Biochemist: The target is a translational machinery protein from a Chitinophagaceae bacterium.

Target sequence: MKNKEQKHAGLWIDGKQGVIISNEDGEDYSVTARVDLSESQSGGSEHAMNNGKKTEMAKYFRELSHHLVTYDEILIFGPGQSQEQLQHFLNEDAQFKHKKLTLDSSERLTDPQMLAKVREFYKGK

Starting minibinder: GPLSLAEAERRMKEARAEARRLLRLLPADPGNEEIDPAYYQTRFDFVLAKQEFERAYREAKANQ

A model of the two together, with the target as the first chain:
Amino acid sequence: MKNKEQKHAGLWIDGKQGVIISNEDGEDYSVTARVDLSESQSGGSEHAMNNGKKTEMAKYFRELSHHLVTYDEILIFGPGQSQEQLQHFLNEDAQFKHKKLTLDSSERLTDPQMLAKVREFYKGK
Amino acid sequence: GPLSLAEAERRMKEARAEARRLLRLLPADPGNEEIDPAYYQTRFDFVLAKQEFERAYREAKANQ
Repeated sequence: MKNKEQKHAGLWIDGKQGVIISNEDGEDYSVTARVDLSESQSGGSEHAMNNGKKTEMAKYFRELSHHLVTYDEILIFGPGQSQEQLQHFLNEDAQFKHKKLTLDSSERLTDPQMLAKVREFYKGK
Repeated sequence: GPLSLAEAERRMKEARAEARRLLRLLPADPGNEEIDPAYYQTRFDFVLAKQEFERAYREAKANQ
């Protein structure tokens, strides 16, 4: 059997959107998907997350997982706590058990900055 | 106030156990387009509880 090629992706994520970056068939990296958190009417503090907000966050993370499941290695980066929360979410999914998840903190980035980060991270792979 | 380390750990373990219990009740191959909201809500409850446990752990280590 031939060696399997590893599929790589980057995910920039904050509390309202995730931007998925990958290279298809050895092409340069590009934004291949965006997932937005559904509009929520509650804007309470981080200590006041209600069941409605939990439901919307779970739907958001579930949708992200559907986009990410095909990749073997994923760089998850962004501001705040969303990257750690998503890692914990994905770690309970058996489909992600053998995937390599790497977290990195970053400020809010533009799309070109996100692409540059992902290209540099996977340089030499 | 913030949870003590022992209380945060207990809540995290309870949330994980509940999410895993619900997972065992799901069909072996639930459709790609169907999702059990109760399972995913409890899985997100675990996410928050683990995050709180890690905060409490870091605080306890910083105070040693």

Structural biologist: All structures and binding effects here are model predictions, so experiments could show something different.

Biochemist: What does the first step, Arg16Ile/Glu54Lys, do to the binder?

Structural biologist: Predicted affinity falls sharply. Originally, binder Arg16 on helix 1 grazes target Glu92, while Glu54 on helix 2 hydrogen-bonds to target His88 near the like-charged Glu84. Lysine could in principle relieve that repulsion, but the variant has no reliable placement, so neither swap can be singled out. The start remains the parent sequence, on which the next step builds.

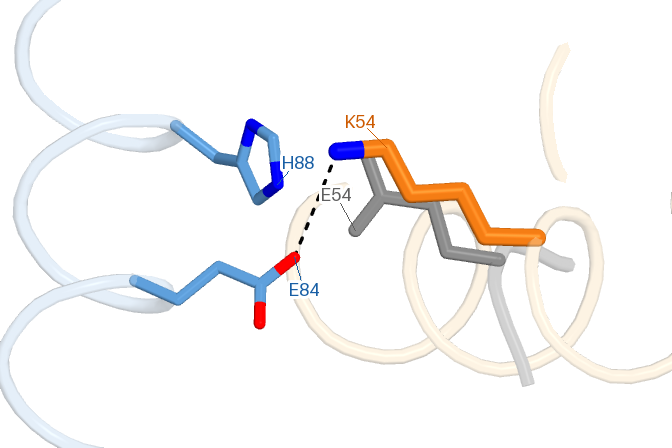
Glu54Lys near target Glu84 and His88, with the old side chain gray, the new one orange and target residues blue. Dashes in these pictures mark polar contacts in a single prediction; some don't hold up in repeat predictions, and the text doesn't count them.

Biochemist: What about Arg43Leu/Lys50Leu/Glu54Gln, all on helix 2?

Structural biologist: These swaps are expected to hurt badly. Binder Arg43 hydrogen-bonds to the backbone of target Phe89 and lies against Phe89 and Glu92, while binder Lys50 and Glu54 meet target His88. Leucine's side chain cannot donate that hydrogen bond, which may be one reason no convincing complex emerges.

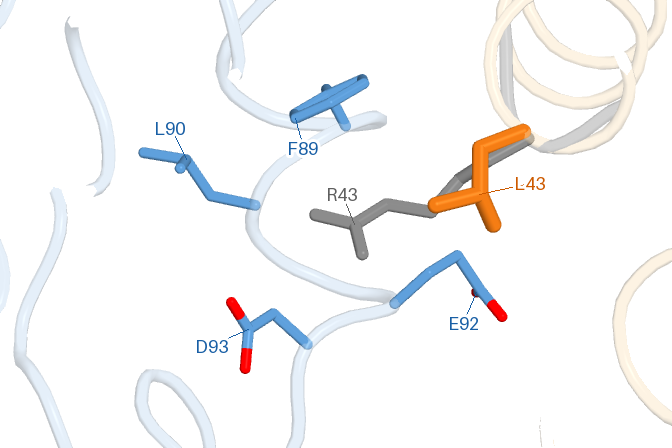
Arg43Leu overlaid on the parent's pose, with target Phe89, Leu90, Glu92 and Asp93.

Biochemist: And Lys50Phe/Gln51Met/Ala60Val?

Structural biologist: Predicted binding is greatly improved, and this becomes the parent sequence. Binder Phe50 rests on target His88, as lysine did. Met51 trades glutamine's hydrogen bonds to target Gln81 and Gln85 for packing against both and His88. Position 60 makes no lasting contact. Binder Tyr40 also shifts from target Phe89 toward Thr55 and Lys59. Better nonpolar packing around His88 is a plausible explanation, though no swap is tested alone.

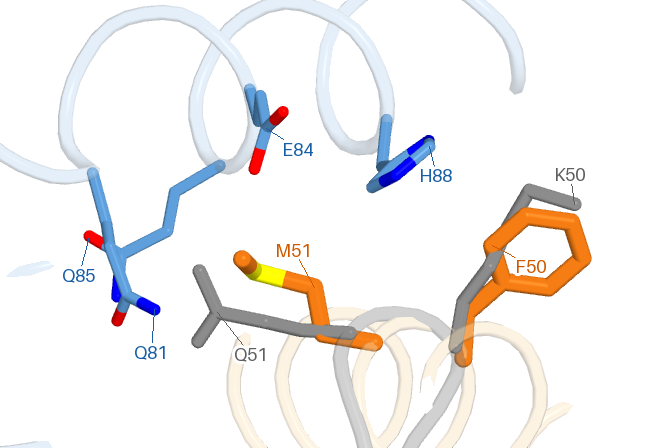
Gln51Met and Lys50Phe with target Gln81, Glu84, Gln85 and His88.

Biochemist: How does Gln41Val/Glu54Met/Tyr57Arg compare with that?

Structural biologist: Predicted binding is essentially unchanged, so the parent sequence stays. Binder position 41 touches target Asn51 with either side chain, Met54 gives up the hydrogen bond to target His88, and position 57 stays off the interface. That hydrogen bond therefore looks dispensable.

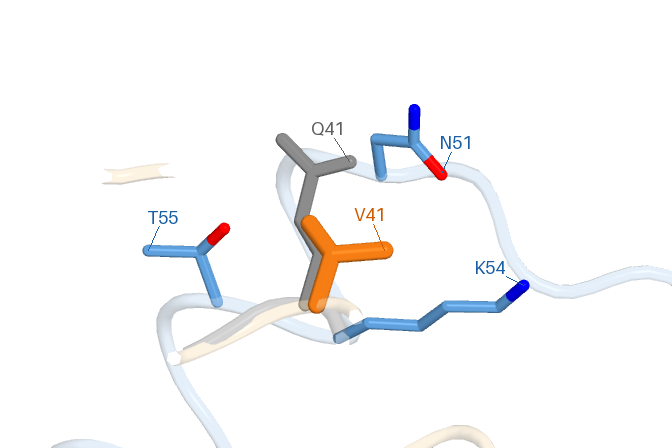
Gln41Val with target Asn51, Lys54 and Thr55.

Biochemist: What happens with Tyr40Glu/Leu48Ser?

Structural biologist: It is expected to be a much weaker binder. In the parent sequence, Tyr40 lies across target Thr55, Ala58 and Lys59, and Leu48 brushes target Met49, Lys54 and Gln85. The variant cannot be placed reliably, perhaps because both swaps strip nonpolar surface from helix 2.

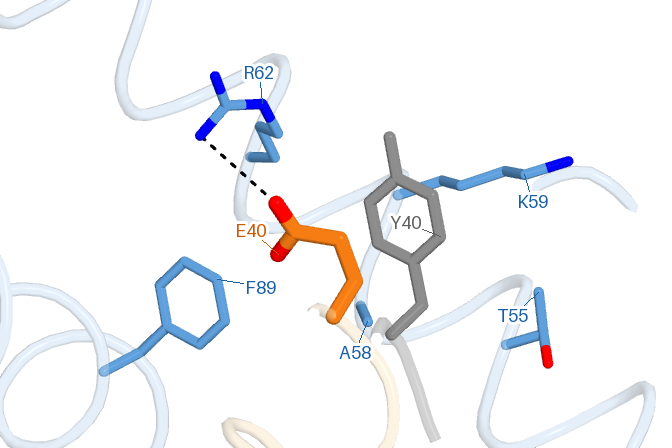
Tyr40Glu with target Thr55, Ala58, Lys59, Arg62 and Phe89.

Biochemist: And Ala15Phe/Asp45Glu/Glu54Met?

Structural biologist: Predicted binding is severely reduced, with no dependable bound structure. Beforehand, binder Asp45 forms a salt bridge with target Lys54, and Ala15 on helix 1 has no stable contact. Glu54Met was tolerated earlier, so suspicion falls on the other swaps or the combination.

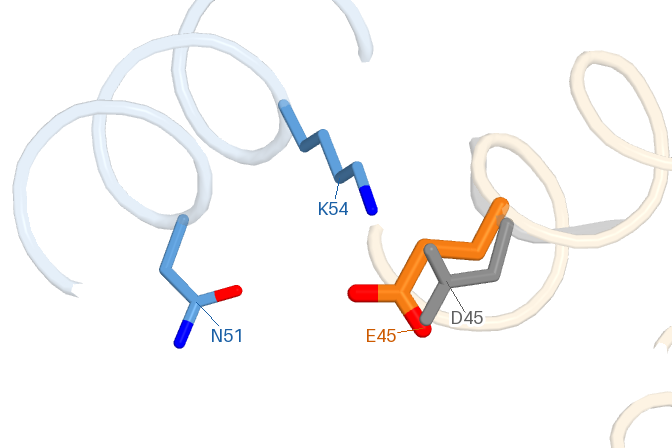
Asp45Glu with target Asn51 and Lys54.

Biochemist: What does Asp36Ala/Pro37Glu do?

Structural biologist: It is expected to help, and both swaps enter the parent sequence. They sit early in helix 2. Ala36 now skims target Arg62, and Glu37 skims target Lys59 and Arg62, whereas proline grazed Thr55. Binder Gln41 gains packing on target Lys54 and a hydrogen bond to the Thr55 backbone, while binder Tyr40 leaves target Thr55, Ala58 and Lys59 for Phe89. With such light direct contacts, the benefit may come from how the helix settles.

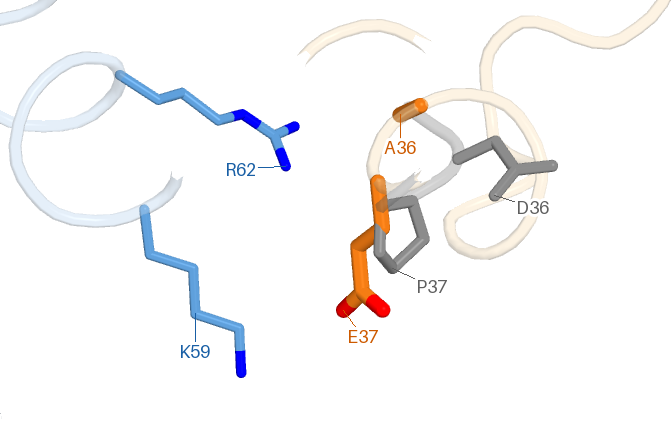
Pro37Glu and Asp36Ala near target Lys59 and Arg62, with the old binder overlaid on the new pose.

Biochemist: How does Asp45Pro/Val47Tyr fare?

Structural biologist: Predicted affinity falls steeply, and the binder's position becomes uncertain. Its Asp45 only grazes target Lys54 in the parent sequence, but Val47 nestles among target Gln85, His88 and Phe89. Tyrosine may be too large there, and a mid-helix proline could distort the binding face.

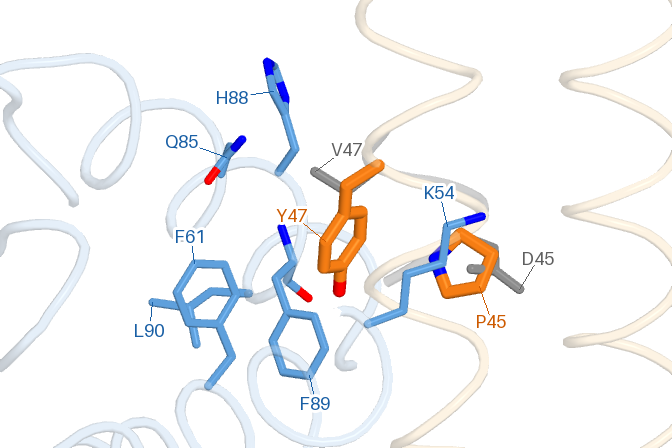
Val47Tyr and Asp45Pro overlaid on the parent's pose, with target Lys54, Phe61, Gln85, His88, Phe89 and Leu90.

Biochemist: What about Val47Asn/Met51Gln?

Structural biologist: This step is expected to hurt greatly, leaving no credible docking. Binder Val47 and Met51, a helical turn apart, together cover target Gln81, Glu84, Gln85, His88 and Phe89. Polar amides are probably costlier to bury there. The starting design docked with Gln51, which makes Asn47 the likelier cause of the lost pose.

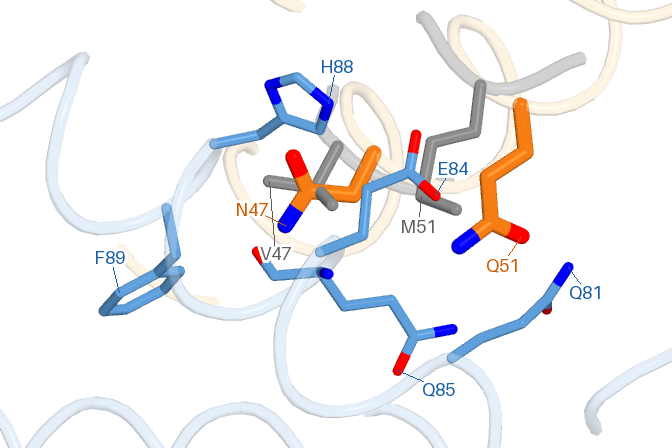
Val47Asn and Met51Gln overlaid on the parent's pose, with target Gln81, Glu84, Gln85, His88 and Phe89.

Biochemist: And Glu14Asp/Asp45Glu?

Structural biologist: Predicted binding is about the same, and neither swap is kept. Binder position 14 stays clear of the target, while the longer Glu45 packs against target Lys54, which aspartate hardly reached. Since Glu45 is tolerated here, Ala15Phe becomes the main suspect in the earlier triple swap, although the parent sequence differed.

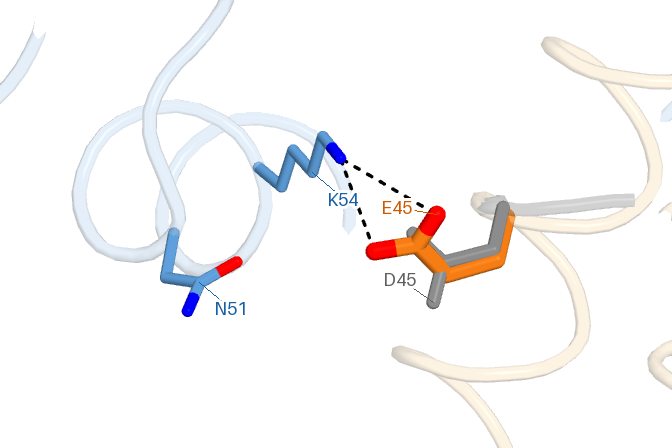
Asp45Glu beside target Asn51 and Lys54.

Biochemist: What comes of Arg16Phe/Arg55Asp?

Structural biologist: Predicted binding is strongly reduced. Binder Arg16 forms a salt bridge with target Glu92 in the current parent sequence, and phenylalanine offers no contact in return. Position 55 engages the target in neither form. Binder Gln41 and Phe44 also lose packing on target Lys54 and Met49, respectively. The missing charge pair is the most direct explanation, though Asp55 could contribute.

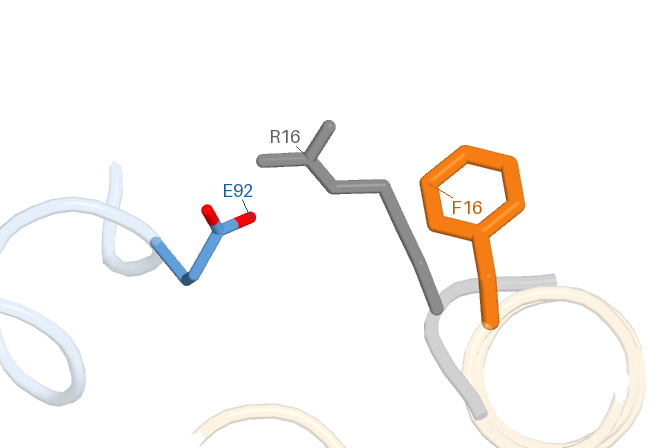
Arg16Phe with target Glu92.

Biochemist: How about Glu33Gln/Gln41Asp/Val47Ala?

Structural biologist: It is expected to be a weaker binder. Gln33 loses glutamate's salt bridge to target Arg62. Asp41 still hydrogen-bonds to target Thr55, but no longer to its backbone. Ala47 keeps valine's neighbors, though it presumably fills the space less well. Any of these could outweigh the packing gained elsewhere, such as binder Leu48 against target Gln85.

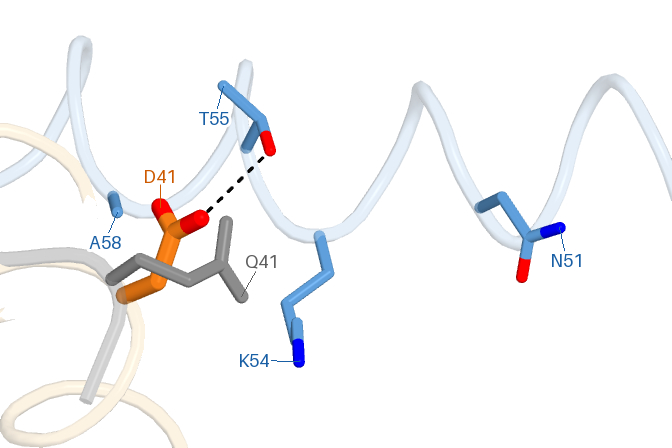
Gln41Asp with target Asn51, Lys54, Thr55 and Ala58.

Biochemist: And two tyrosines, Ala36Tyr/Phe46Tyr?

Structural biologist: Predicted affinity falls. Binder position 36 still just brushes target Arg62, and the ring at 46 still lies against target Glu92. The contacts do not explain this loss.

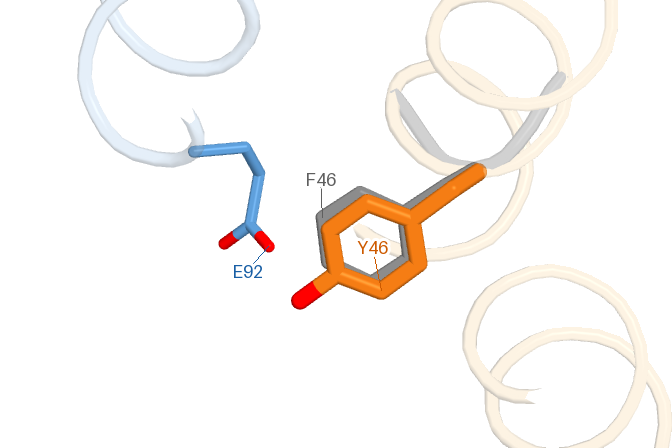
Phe46Tyr with target Glu92.

Biochemist: What is the prediction for Phe44Gln/Glu54Trp?

Structural biologist: The pair is expected to hurt severely, and no trustworthy complex forms. Binder Phe44 sits in a largely hydrophobic patch made by target Met49, Lys54, Met57, Ala58, Phe61 and Phe89. Glutamine would be a poor substitute for that ring, so I suspect a lost anchor. Trp54 removes a like charge near target Glu84, but its own effect cannot be separated.

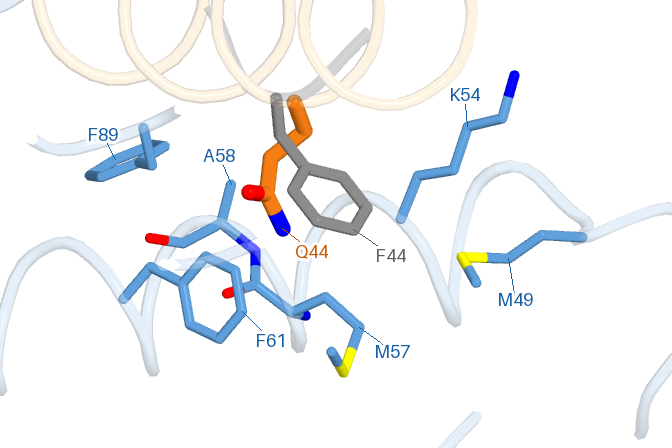
Phe44Gln overlaid on the parent's pose, with target Met49, Lys54, Met57, Ala58, Phe61 and Phe89.

Biochemist: What about Arg16Glu/Phe46Val/Arg55Tyr?

Structural biologist: Predicted affinity falls a long way. Target Glu92 loses both its salt bridge with binder Arg16 and its packing against binder Phe46, while position 55 remains out of contact. Glutamate brings the same charge as Glu92, and valine is probably too short to reach. Each step replacing Arg16 has fared badly, though always alongside other swaps.

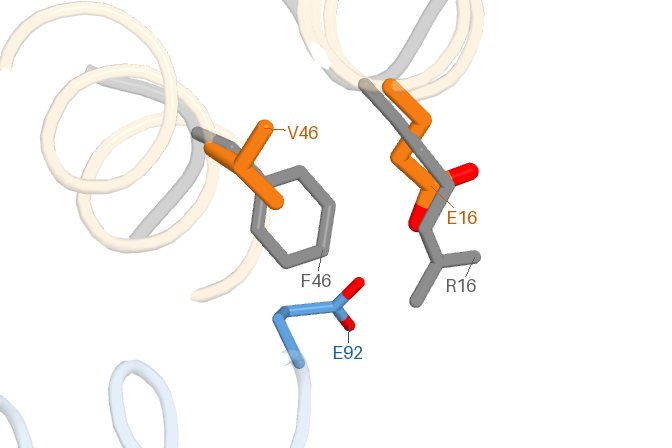
Arg16Glu and Phe46Val with target Glu92.

Biochemist: And Glu33Lys/Glu37Asp/Tyr40Phe?

Structural biologist: Predicted binding is reduced. Reversing the charge at binder position 33 breaks its salt bridge to target Arg62, although Asp37 forms a new one. Phe40 stays against target Arg62 but loses tyrosine's contact with Phe89. The replacement bridge apparently does not make up for the other changes.

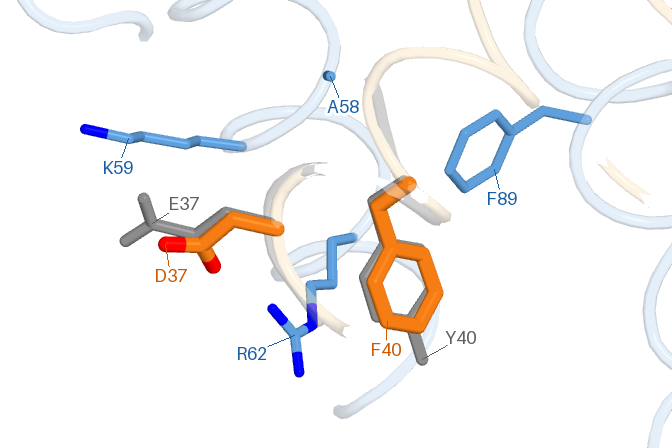
Tyr40Phe and Glu37Asp with target Ala58, Lys59, Arg62 and Phe89.

Biochemist: How does Arg43His/Phe50Ser do?

Structural biologist: It is expected to be a far weaker binder, with no well-defined placement. In the parent sequence, Arg43 hydrogen-bonds to the target's Phe89 backbone, lies against Phe89 and Glu92, and pairs with Asp93. Histidine is shorter and mostly neutral, so it is unlikely to do all that. Serine also removes the binder ring that covers target His88.

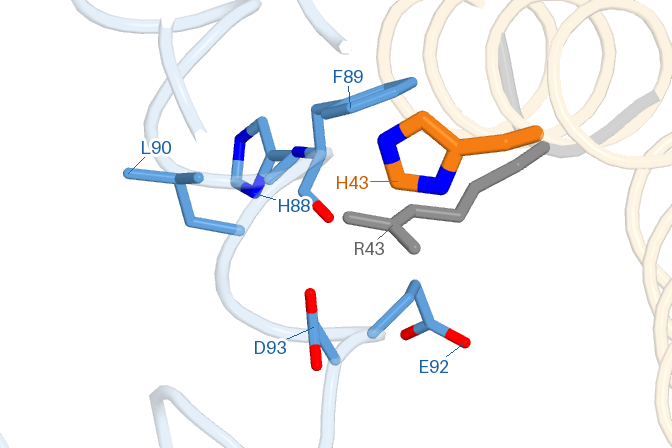
Arg43His overlaid on the parent's pose, with target His88, Phe89, Leu90, Glu92 and Asp93.

Biochemist: What does Gln41Val/Asp45Glu/Ala56Ile give?

Structural biologist: Predicted affinity rises, and this becomes the parent sequence. Val41 exchanges glutamine's hydrogen bonds with target Thr55 for packing against it. Glu45 turns a glancing contact with target Lys54 into packing and a salt bridge. Position 56 stays off the interface, and binder Tyr40 loses target Phe89. Glutamate's reach may help, but Val41 and Glu45 each appeared in neutral steps, so the gain may depend on their combination or on Ile56.

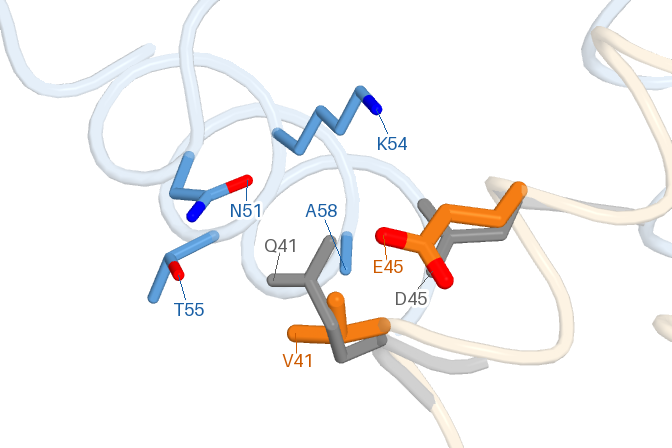
Gln41Val and Asp45Glu with target Asn51, Lys54, Thr55 and Ala58.

Biochemist: Which design is best overall?

Structural biologist: That one, which is expected to be a much stronger binder than the start and has a confidently predicted interface. It carries Lys50Phe/Gln51Met/Ala60Val, Asp36Ala/Pro37Glu and Gln41Val/Asp45Glu/Ala56Ile.

Final sequence: GPLSLAEAERRMKEARAEARRLLRLLPADPGNEEIAEAYYVTRFEFVLAFMEFERIYREVKANQ

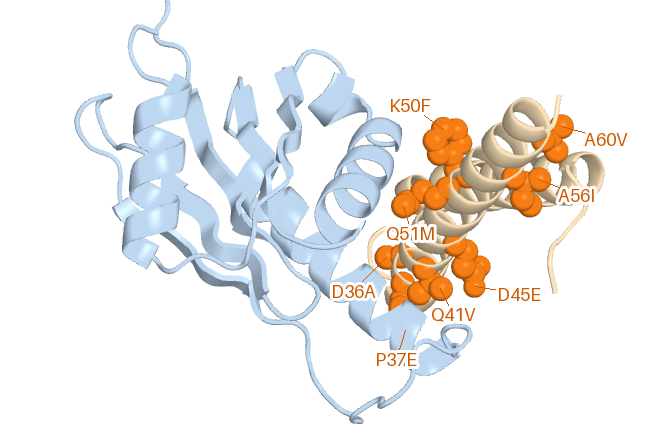
The final complex, with the target pale blue, the binder pale orange and side chains that differ from the start as orange spheres.

Biochemist: So what does this target want from a binder?

Structural biologist: The predictions favor a nonpolar face on binder helix 2. That means an aromatic Phe44 in the patch around target Met57, Phe61 and Phe89, a compact Val47 against target Gln85, His88 and Phe89, and Phe50 and Met51 around target His88. Binder Tyr40, Val41 and Phe46 extend the packing to target Arg62, Thr55 and Glu92, respectively.

Around that face, they favor long, complementary charged side chains: binder Arg16 and Arg43 for target Glu92 and Asp93, and binder Glu33 and Glu45 for target Arg62 and Lys54.

They disfavor polar replacements at binder positions 44 and 47, a bulky ring at 47, an acid at 40, proline in the middle of helix 2, and losing the charges at 16, 33 or 43. Because every step combines swaps, each of these preferences remains an inference.